Editing a Nanobody Against a YwqK Family Antitoxin

The starting design is a nanobody (VHH) modelled with its CDR loops lying across the strands and neighbouring loops of its target, a YwqK family antitoxin from a Nocardiopsaceae toxin-antitoxin system.

Target sequence: MRRIDAEDLDLLEETGAVLRGRGFTGRVVETEETGVTARTFVNGVASGPDIAWNSDGRVVSLGNLATGGLPVGPSHHWDAEGRLVFEYVNDVSGNHRLSLRWDTEGRLVSEERHRAQFGRFDPATGEQRPAPWL

Starting nanobody: QVQLVESGGALVQPGGSLRLSCAASGFPVEFYLIRWYRQAPGKEREWVAGMGRSDGITSYEDSVKGRFTISRDDARNTVYLQMNSLKPEDTAVYYCNVKYYRDYWGQGTQVTVSS

This is the structural model for those sequences.
Amino acid sequence: MRRIDAEDLDLLEETGAVLRGRGFTGRVVETEETGVTARTFVNGVASGPDIAWNSDGRVVSLGNLATGGLPVGPSHHWDAEGRLVFEYVNDVSGNHRLSLRWDTEGRLVSEERHRAQFGRFDPATGEQRPAPWL
Amino acid sequence: QVQLVESGGALVQPGGSLRLSCAASGFPVEFYLIRWYRQAPGKEREWVAGMGRSDGITSYEDSVKGRFTISRDDARNTVYLQMNSLKPEDTAVYYCNVKYYRDYWGQGTQVTVSS
């Protein structure tokens, strides 16, 4: 798989990655304020693995993107000590389906599940209401 | 869906303080890079402060270091920018940004520092 630093692209925007007038295919590495990310692009569109490391070189986030840069499937999140503390799952349409939280001792302390329907809804009654997904 | 909503902008006198809020929905703020930017009239949007992903490491643009503090309340899924010792050059629209696999932006909140 081709790898490039974000600084070497002609254009890197929310909607795409361009090199020499064409959509870039491969992995783009980007330096952030607090670490490094690697995003995968296909024909200039974010799609595939998305990984973040902190400044100590530890993985802090791992997920996958569907075409158009929407998260799909599980994403995993670790704290600064390398403990898995959060998992967030999206379906193929980008709807939040599941979140799991663990405490620092590895105990599951939260589990939230959601139906794959339009908007937000009350799981007991099925009524749609304005509220955060979480 | 990912949303960011800023609030707390106001007109204040030099030397005053403000606290900006960025209420987030659709993702948990504690695991993603959250930033504040600002844009003064006729100028480009500039980065002000950032809060790291899971480790919570903060960083600041030099001109605001020591005066501004980024923080978050994970229970409310909200990020704050505490702005102290405000100067006229801090006058701008302040924007919240998250890199949740792509950049999402709030609508902005106006801060005006003037006598």

Residues are numbered sequentially along each chain, without an antibody numbering scheme. The binder's CDR1 runs from the target's Tyr88 and Phe86, past His77, to the acidic Glu32 and Glu33. CDR2 lies near the target's Thr34, Val60 and Trp78, while CDR3 reaches its Glu14, Glu30, Arg39 and Pro71.

Every structure and every effect on binding here is computed, and none is measured. Each trial edits the best design so far, called the reference, and is compared with it.

1. Problem: Is the interaction with the target likely to be reinforced by P28K, in CDR1?

Solution: Yes, it is likely reinforced, and P28K is carried forward. The binder's Pro28 rests against the target's Phe86 and Tyr88, whereas lysine keeps only the Phe86 contact, so the contacts alone do not explain the gain. One possibility is that replacing proline's rigid ring lets the loop settle more comfortably.

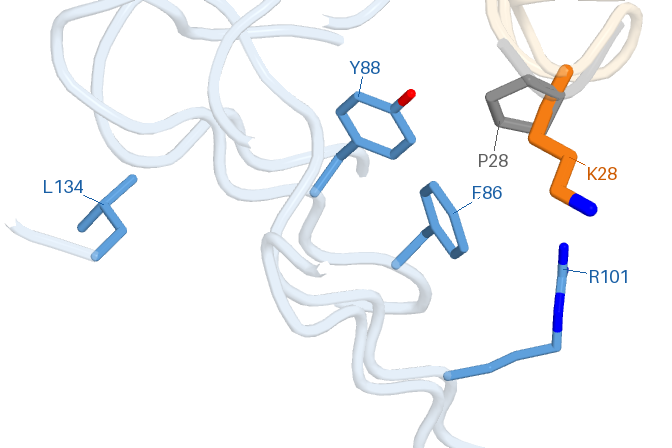
P28K beside the target's Phe86, Tyr88, Arg101 and Leu134, with the old side chain gray, the new one orange and target residues blue. Here and below, any dashes link polar atoms that lie close in one sampled model; the discussion ignores those that don't recur across predictions.

2. Problem: Is the D103N variant, edited in CDR3, predicted to bind more tightly than the reference?

Solution: Yes, it is predicted to bind more tightly, and it becomes the reference. The binder's Asp103 only grazes the target's Glu14, but Asn103 packs against it. The backbone of the binder's Tyr100 also gains a hydrogen bond to the target's Arg39, and the binder's Lys99 no longer sits close to that like-charged arginine. Asparagine is about the size of aspartate but neutral, so it probably approaches the glutamate without repulsion.

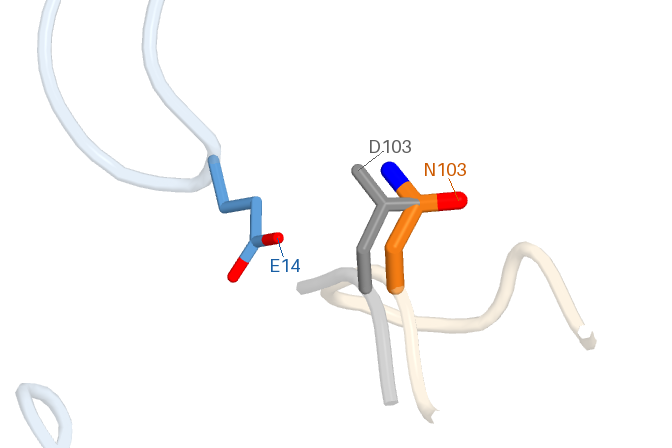
D103N with the target's Glu14.

3. Problem: Is a variant with both Y32G and I34M, in CDR1, likely to gain or lose affinity?

Solution: It is likely to lose affinity, so the reference stays. The binder's Tyr32 lightly touches the target's His77 in the reference, and glycine loses that touch. Neither isoleucine nor methionine at binder position 34 holds a steady target contact. Elsewhere, the binder's Phe31 gains the target's Tyr88, and the binder's Ser54 and Asp55 engage the target's Val60 as Arg53 of the binder leaves it. Removing a large ring may let the loops shift, though this trial cannot separate the edits.

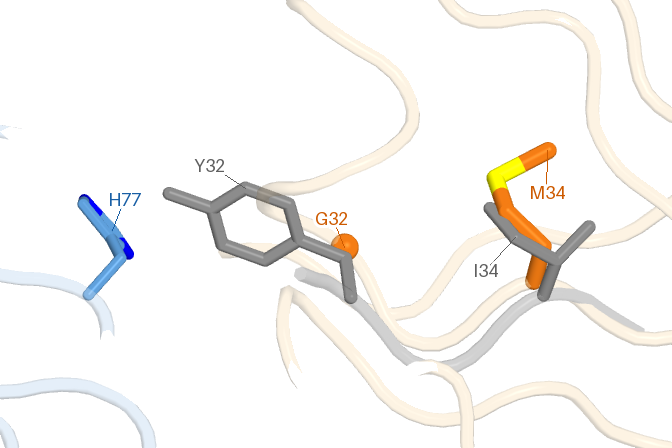
The Y32G and I34M variant near the target's His77.

4. Problem: Would G26L, in CDR1, be predicted to mature affinity?

Solution: No, predicted affinity stays about flat, and the edit is not kept. The binder's Gly26 brushes the target's Tyr88, while Leu26 hydrogen-bonds through its backbone to the target's His96. Meanwhile, the binder's Tyr100 loses its backbone bond to the target's Arg39. The gain and the loss may simply cancel.

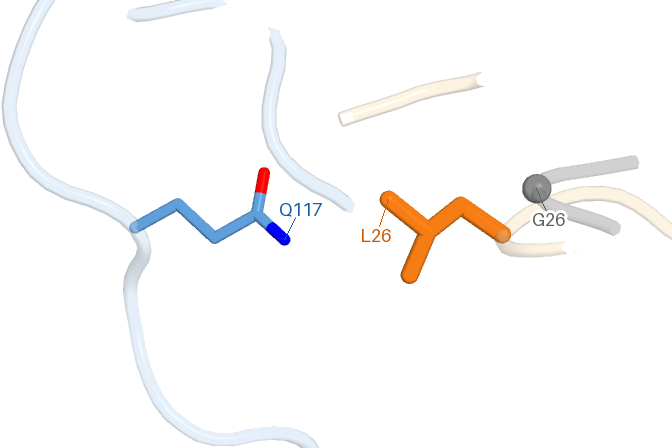
G26L with the target's Gln117.

5. Problem: If the binder carried Y32G alone, would its predicted binding get stronger?

Solution: No, it is predicted to weaken greatly, and the reference stands. The variant has no reliable docked structure, so no new contacts can be read. Tyr32's light touch on the target's His77 seems too little to explain such a fall. Its ring may instead support CDR1, which glycine would leave more flexible. Both variants with Gly32 fare badly, but why the one that also has I34M suffers less is unclear.

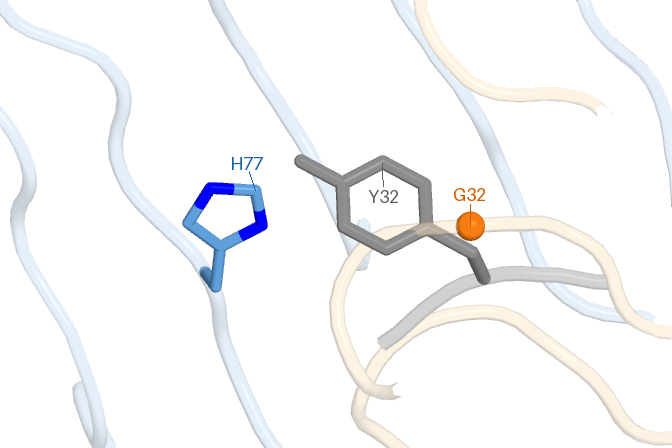
Y32G with the target's His77.

6. Problem: Is it correct to say that a variant with G52S in CDR2 and Y100F in CDR3 outperforms the reference in predicted binding?

Solution: No, it is predicted to underperform by a wide margin, and both edits are dropped. In the reference, the binder's Gly52 just reaches the target's Thr34, and Tyr100 bonds through its backbone to the target's Arg39. The variant cannot be placed on the target with confidence. Serine adds bulk where there may be little room, and phenylalanine removes a hydroxyl, but either edit or both could be responsible.

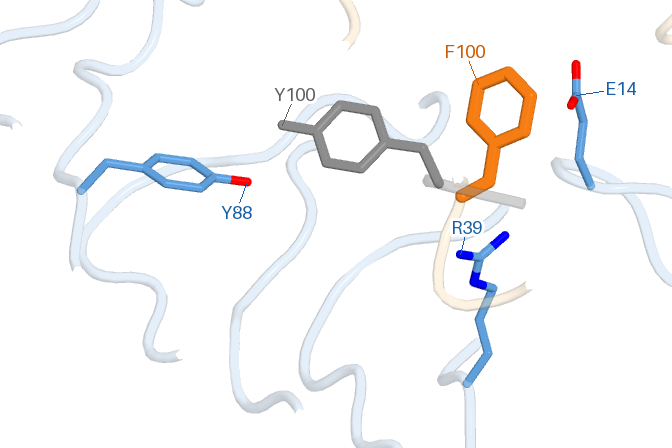
Y100F with the target's Glu14, Arg39 and Tyr88.

7. Problem: Is R35Y, in CDR1, likely to reinforce the interaction?

Solution: No, it likely undermines it severely, and arginine stays. The binder's Arg35 lies against the target's Glu33 and forms a salt bridge with it. With tyrosine, the modelled complex becomes uncertain. A neutral, rigid ring cannot supply that charge pairing, which suggests that this acidic stretch needs a positive partner.

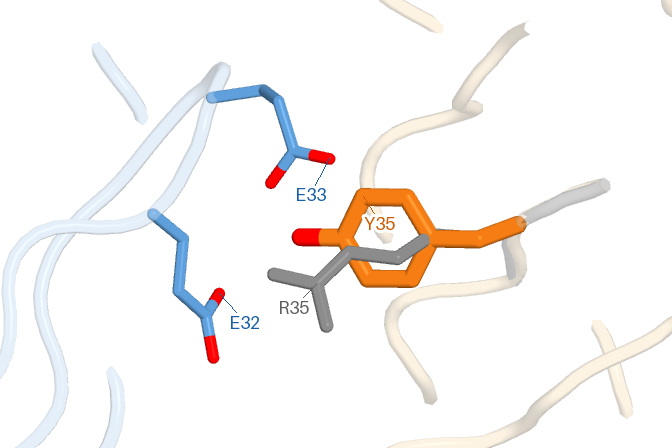
R35Y, laid onto the earlier design's pose, with the target's Glu32 and Glu33.

8. Problem: Is the Y104S variant, edited at the end of CDR3, expected to bind more tightly than the reference?

Solution: No, its predicted binding is weaker, and the edit is set aside. Neither Tyr104 nor Ser104 of the binder keeps a steady hold on the target, yet the binder's Lys99 loses its salt bridge to the target's Glu32. The effect looks indirect: the tyrosine may brace CDR3 and so help aim the lysine.

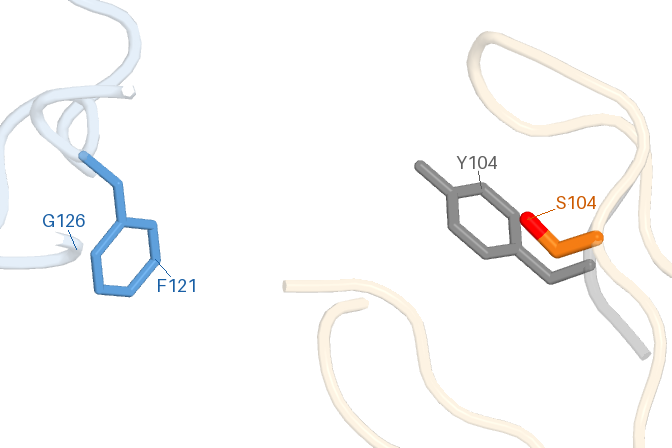
Y104S with the target's Phe121 and Gly126.

9. Problem: Is a variant with I34M in CDR1 and I57K in CDR2 likely to gain or lose affinity?

Solution: It is likely to gain affinity, and both edits enter the reference. Binder position 34 again makes no lasting target contact. The binder's Ile57 packs against the target's Thr34, and Lys57 keeps that contact while adding a hydrogen bond to the target's Ser55 and a salt bridge to its Asp56. The binder's Lys99 and Tyr101 gain packing with the target's Glu32 and Leu65, respectively, while the binder's Arg35 loses packing with the target's Glu33 but keeps the salt bridge. Lysine's long stem and charged tip plausibly suit this polar loop, although neither edit is tested alone.

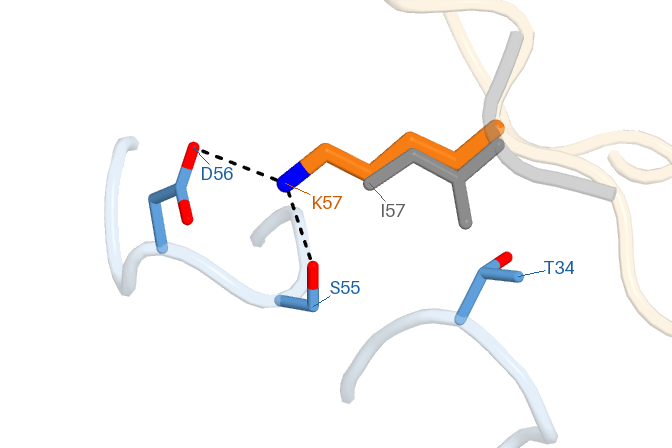
I57K with the target's Thr34, Ser55 and Asp56.

10. Problem: Would R35Y in CDR1, together with S54M in CDR2, be expected to mature affinity?

Solution: No, the pair sharply erodes predicted affinity and is discarded. In the reference, the binder's Arg35 pairs with the target's Glu33, and its Ser54 sits against the target's Val60 while hydrogen-bonding to the backbone of Trp78. The variant yields no trustworthy binding arrangement. Methionine lacks serine's hydroxyl, but R35Y alone already causes a similar collapse, so we learn only that S54M does not rescue it.

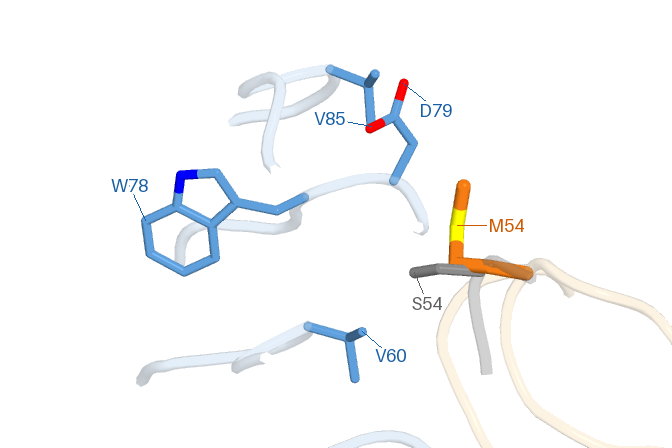
S54M with the target's Val60, Trp78, Asp79 and Val85.

11. Problem: If the binder carried K99T, in CDR3, would its predicted binding get stronger?

Solution: No, it is predicted to become far weaker, so lysine remains. The binder's Lys99 forms salt bridges with the target's Glu30 and Glu32 and also packs against the latter. With threonine, the binder's position on the target is left unresolved. A short, neutral side chain probably lacks both the reach and the charge that these glutamates call for.

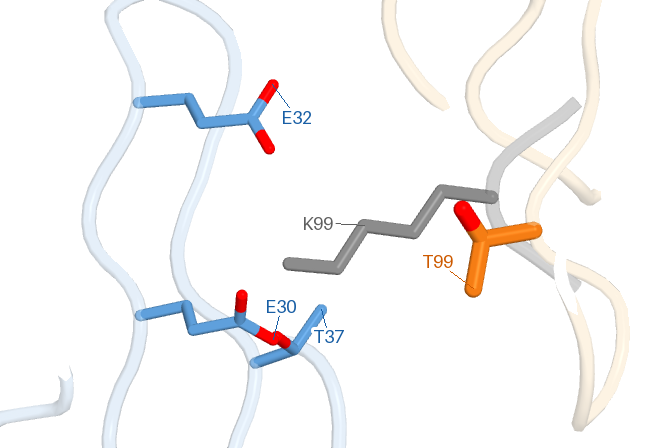
K99T with the target's Glu30, Glu32 and Thr37.

12. Problem: Is it correct to say that the F31S variant, edited in CDR1, outperforms the reference in predicted binding?

Solution: No, it is predicted to fall far short, and the reference is unchanged. The binder's Phe31 nestles against the target's His77, Val85 and Phe86, and the serine variant gives no convincing complex. Small, polar serine cannot cover this largely nonpolar surface, so the ring probably serves as a hydrophobic anchor.

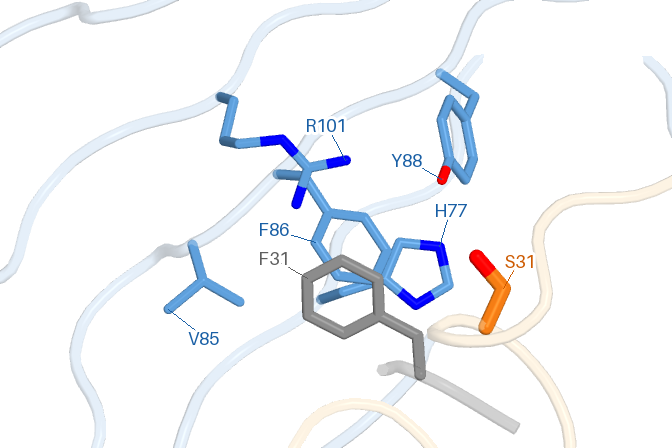
F31S with the target's His77, Val85, Phe86, Tyr88 and Arg101.

13. Problem: Is N103D, which restores the original CDR3 residue, likely to reinforce the interaction?

Solution: No, it likely undermines it, and asparagine is retained. The binder's Asn103 packs against the target's Glu14, whereas aspartate hardly meets it. The binder's Leu33 and Lys99 also lose packing with the target's Glu33 and Glu32, respectively. This mirrors trial 2 in a different background and supports the inference that a negative charge is unwelcome beside Glu14.

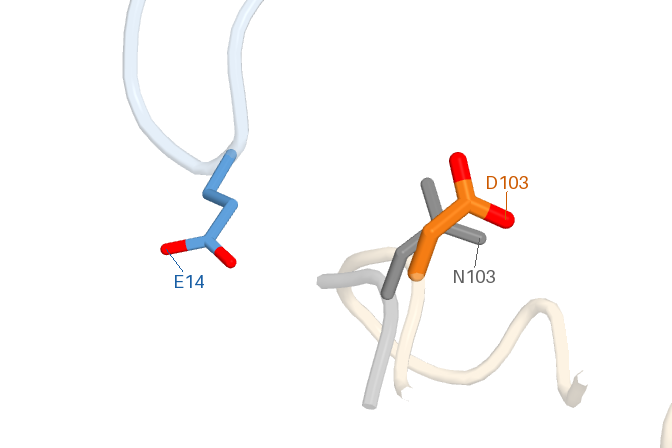
N103D with the target's Glu14.

14. Problem: Is the Y101R variant, edited in CDR3, predicted to bind more tightly than the reference?

Solution: No, its predicted binding is weaker, and tyrosine stays. The binder's Tyr101 lies against the target's Asp50, Leu65 and Pro71, with its backbone bonded to the target's Arg39. Arginine keeps only Pro71 and makes no salt bridge to Asp50. The binder's Arg35 regains packing with the target's Glu33, but its Arg53, Lys57 and Lys99 lose some contact, and its Lys28 comes close to the target's like-charged Arg101. A broad ring apparently fits this site better than a flexible, charged chain.

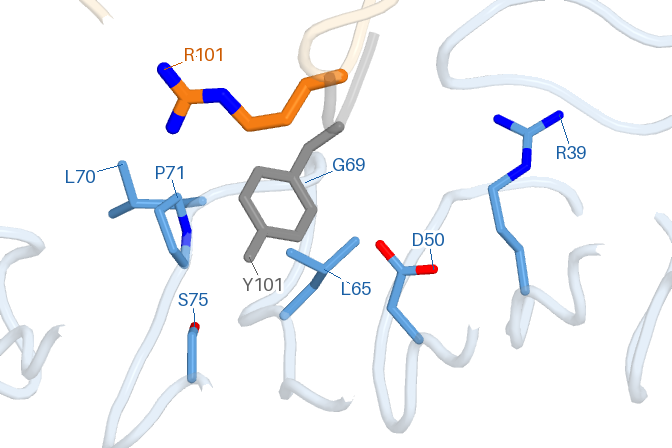
Y101R with the target's Arg39, Asp50, Leu65, Pro71 and Ser75.

15. Problem: Is the G26Y variant, edited in CDR1, likely to gain or lose affinity?

Solution: It is likely to gain affinity, and it becomes the reference. The binder's Gly26 has no stable target contact at this stage, while Tyr26 packs against the target's His96 and hydrogen-bonds to its backbone. The binder's Lys28 gains a backbone bond to the target's Tyr88, and the binder's Tyr100 gains a hydrogen bond to the target's His96. Leucine here gave no predicted gain in an earlier background, so tyrosine's ring and hydroxyl probably matter more than bulk alone.

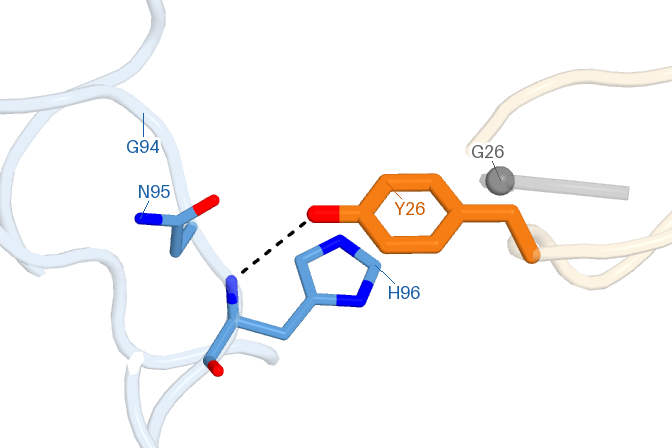
G26Y with the target's Gly94, Asn95 and His96.

The best design overall carries G26Y, P28K, I34M, I57K and D103N. It is predicted to bind far better than the starting design, with a confidently modelled interface.

Final nanobody: QVQLVESGGALVQPGGSLRLSCAASYFKVEFYLMRWYRQAPGKEREWVAGMGRSDGKTSYEDSVKGRFTISRDDARNTVYLQMNSLKPEDTAVYYCNVKYYRNYWGQGTQVTVSS

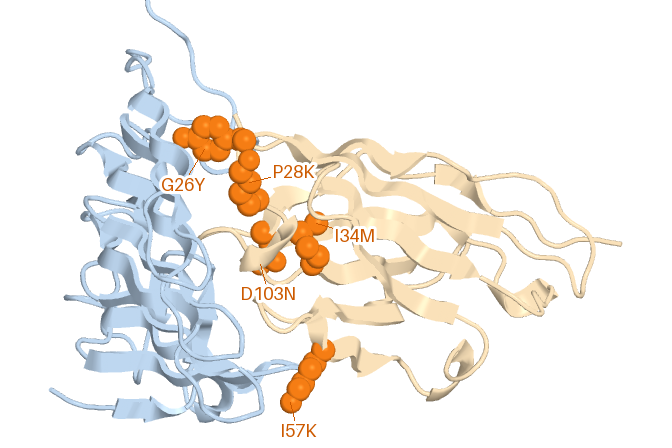
The whole final complex, with the target pale blue, the binder pale orange and side chains that differ from the start as orange spheres.

What does this target want from a binder? The predictions favor long, positive side chains facing its acidic strand: the binder's Arg35 at the target's Glu33, and Lys99 at the target's Glu30 and Glu32. The binder's Lys57 also appears to suit the target's Asp56, though it is tested only alongside Met34.

They favor aromatic rings on the binder too: Phe31 against the target's His77, Val85 and Phe86, Tyr101 against its Leu65 and Pro71, and Tyr26 at its His96. On the binder, lysine is preferred to proline at position 28, and neutral asparagine at position 103 suits the target's Glu14.

The predictions argue against neutralizing binder positions 35 or 99, placing an acid at 103, replacing the rings at 31 or 101 with serine or arginine respectively, and combining G52S with Y100F. They also discourage shrinking the binder's Tyr32 or Tyr104, which may hold the loops in shape even where they make little direct contact.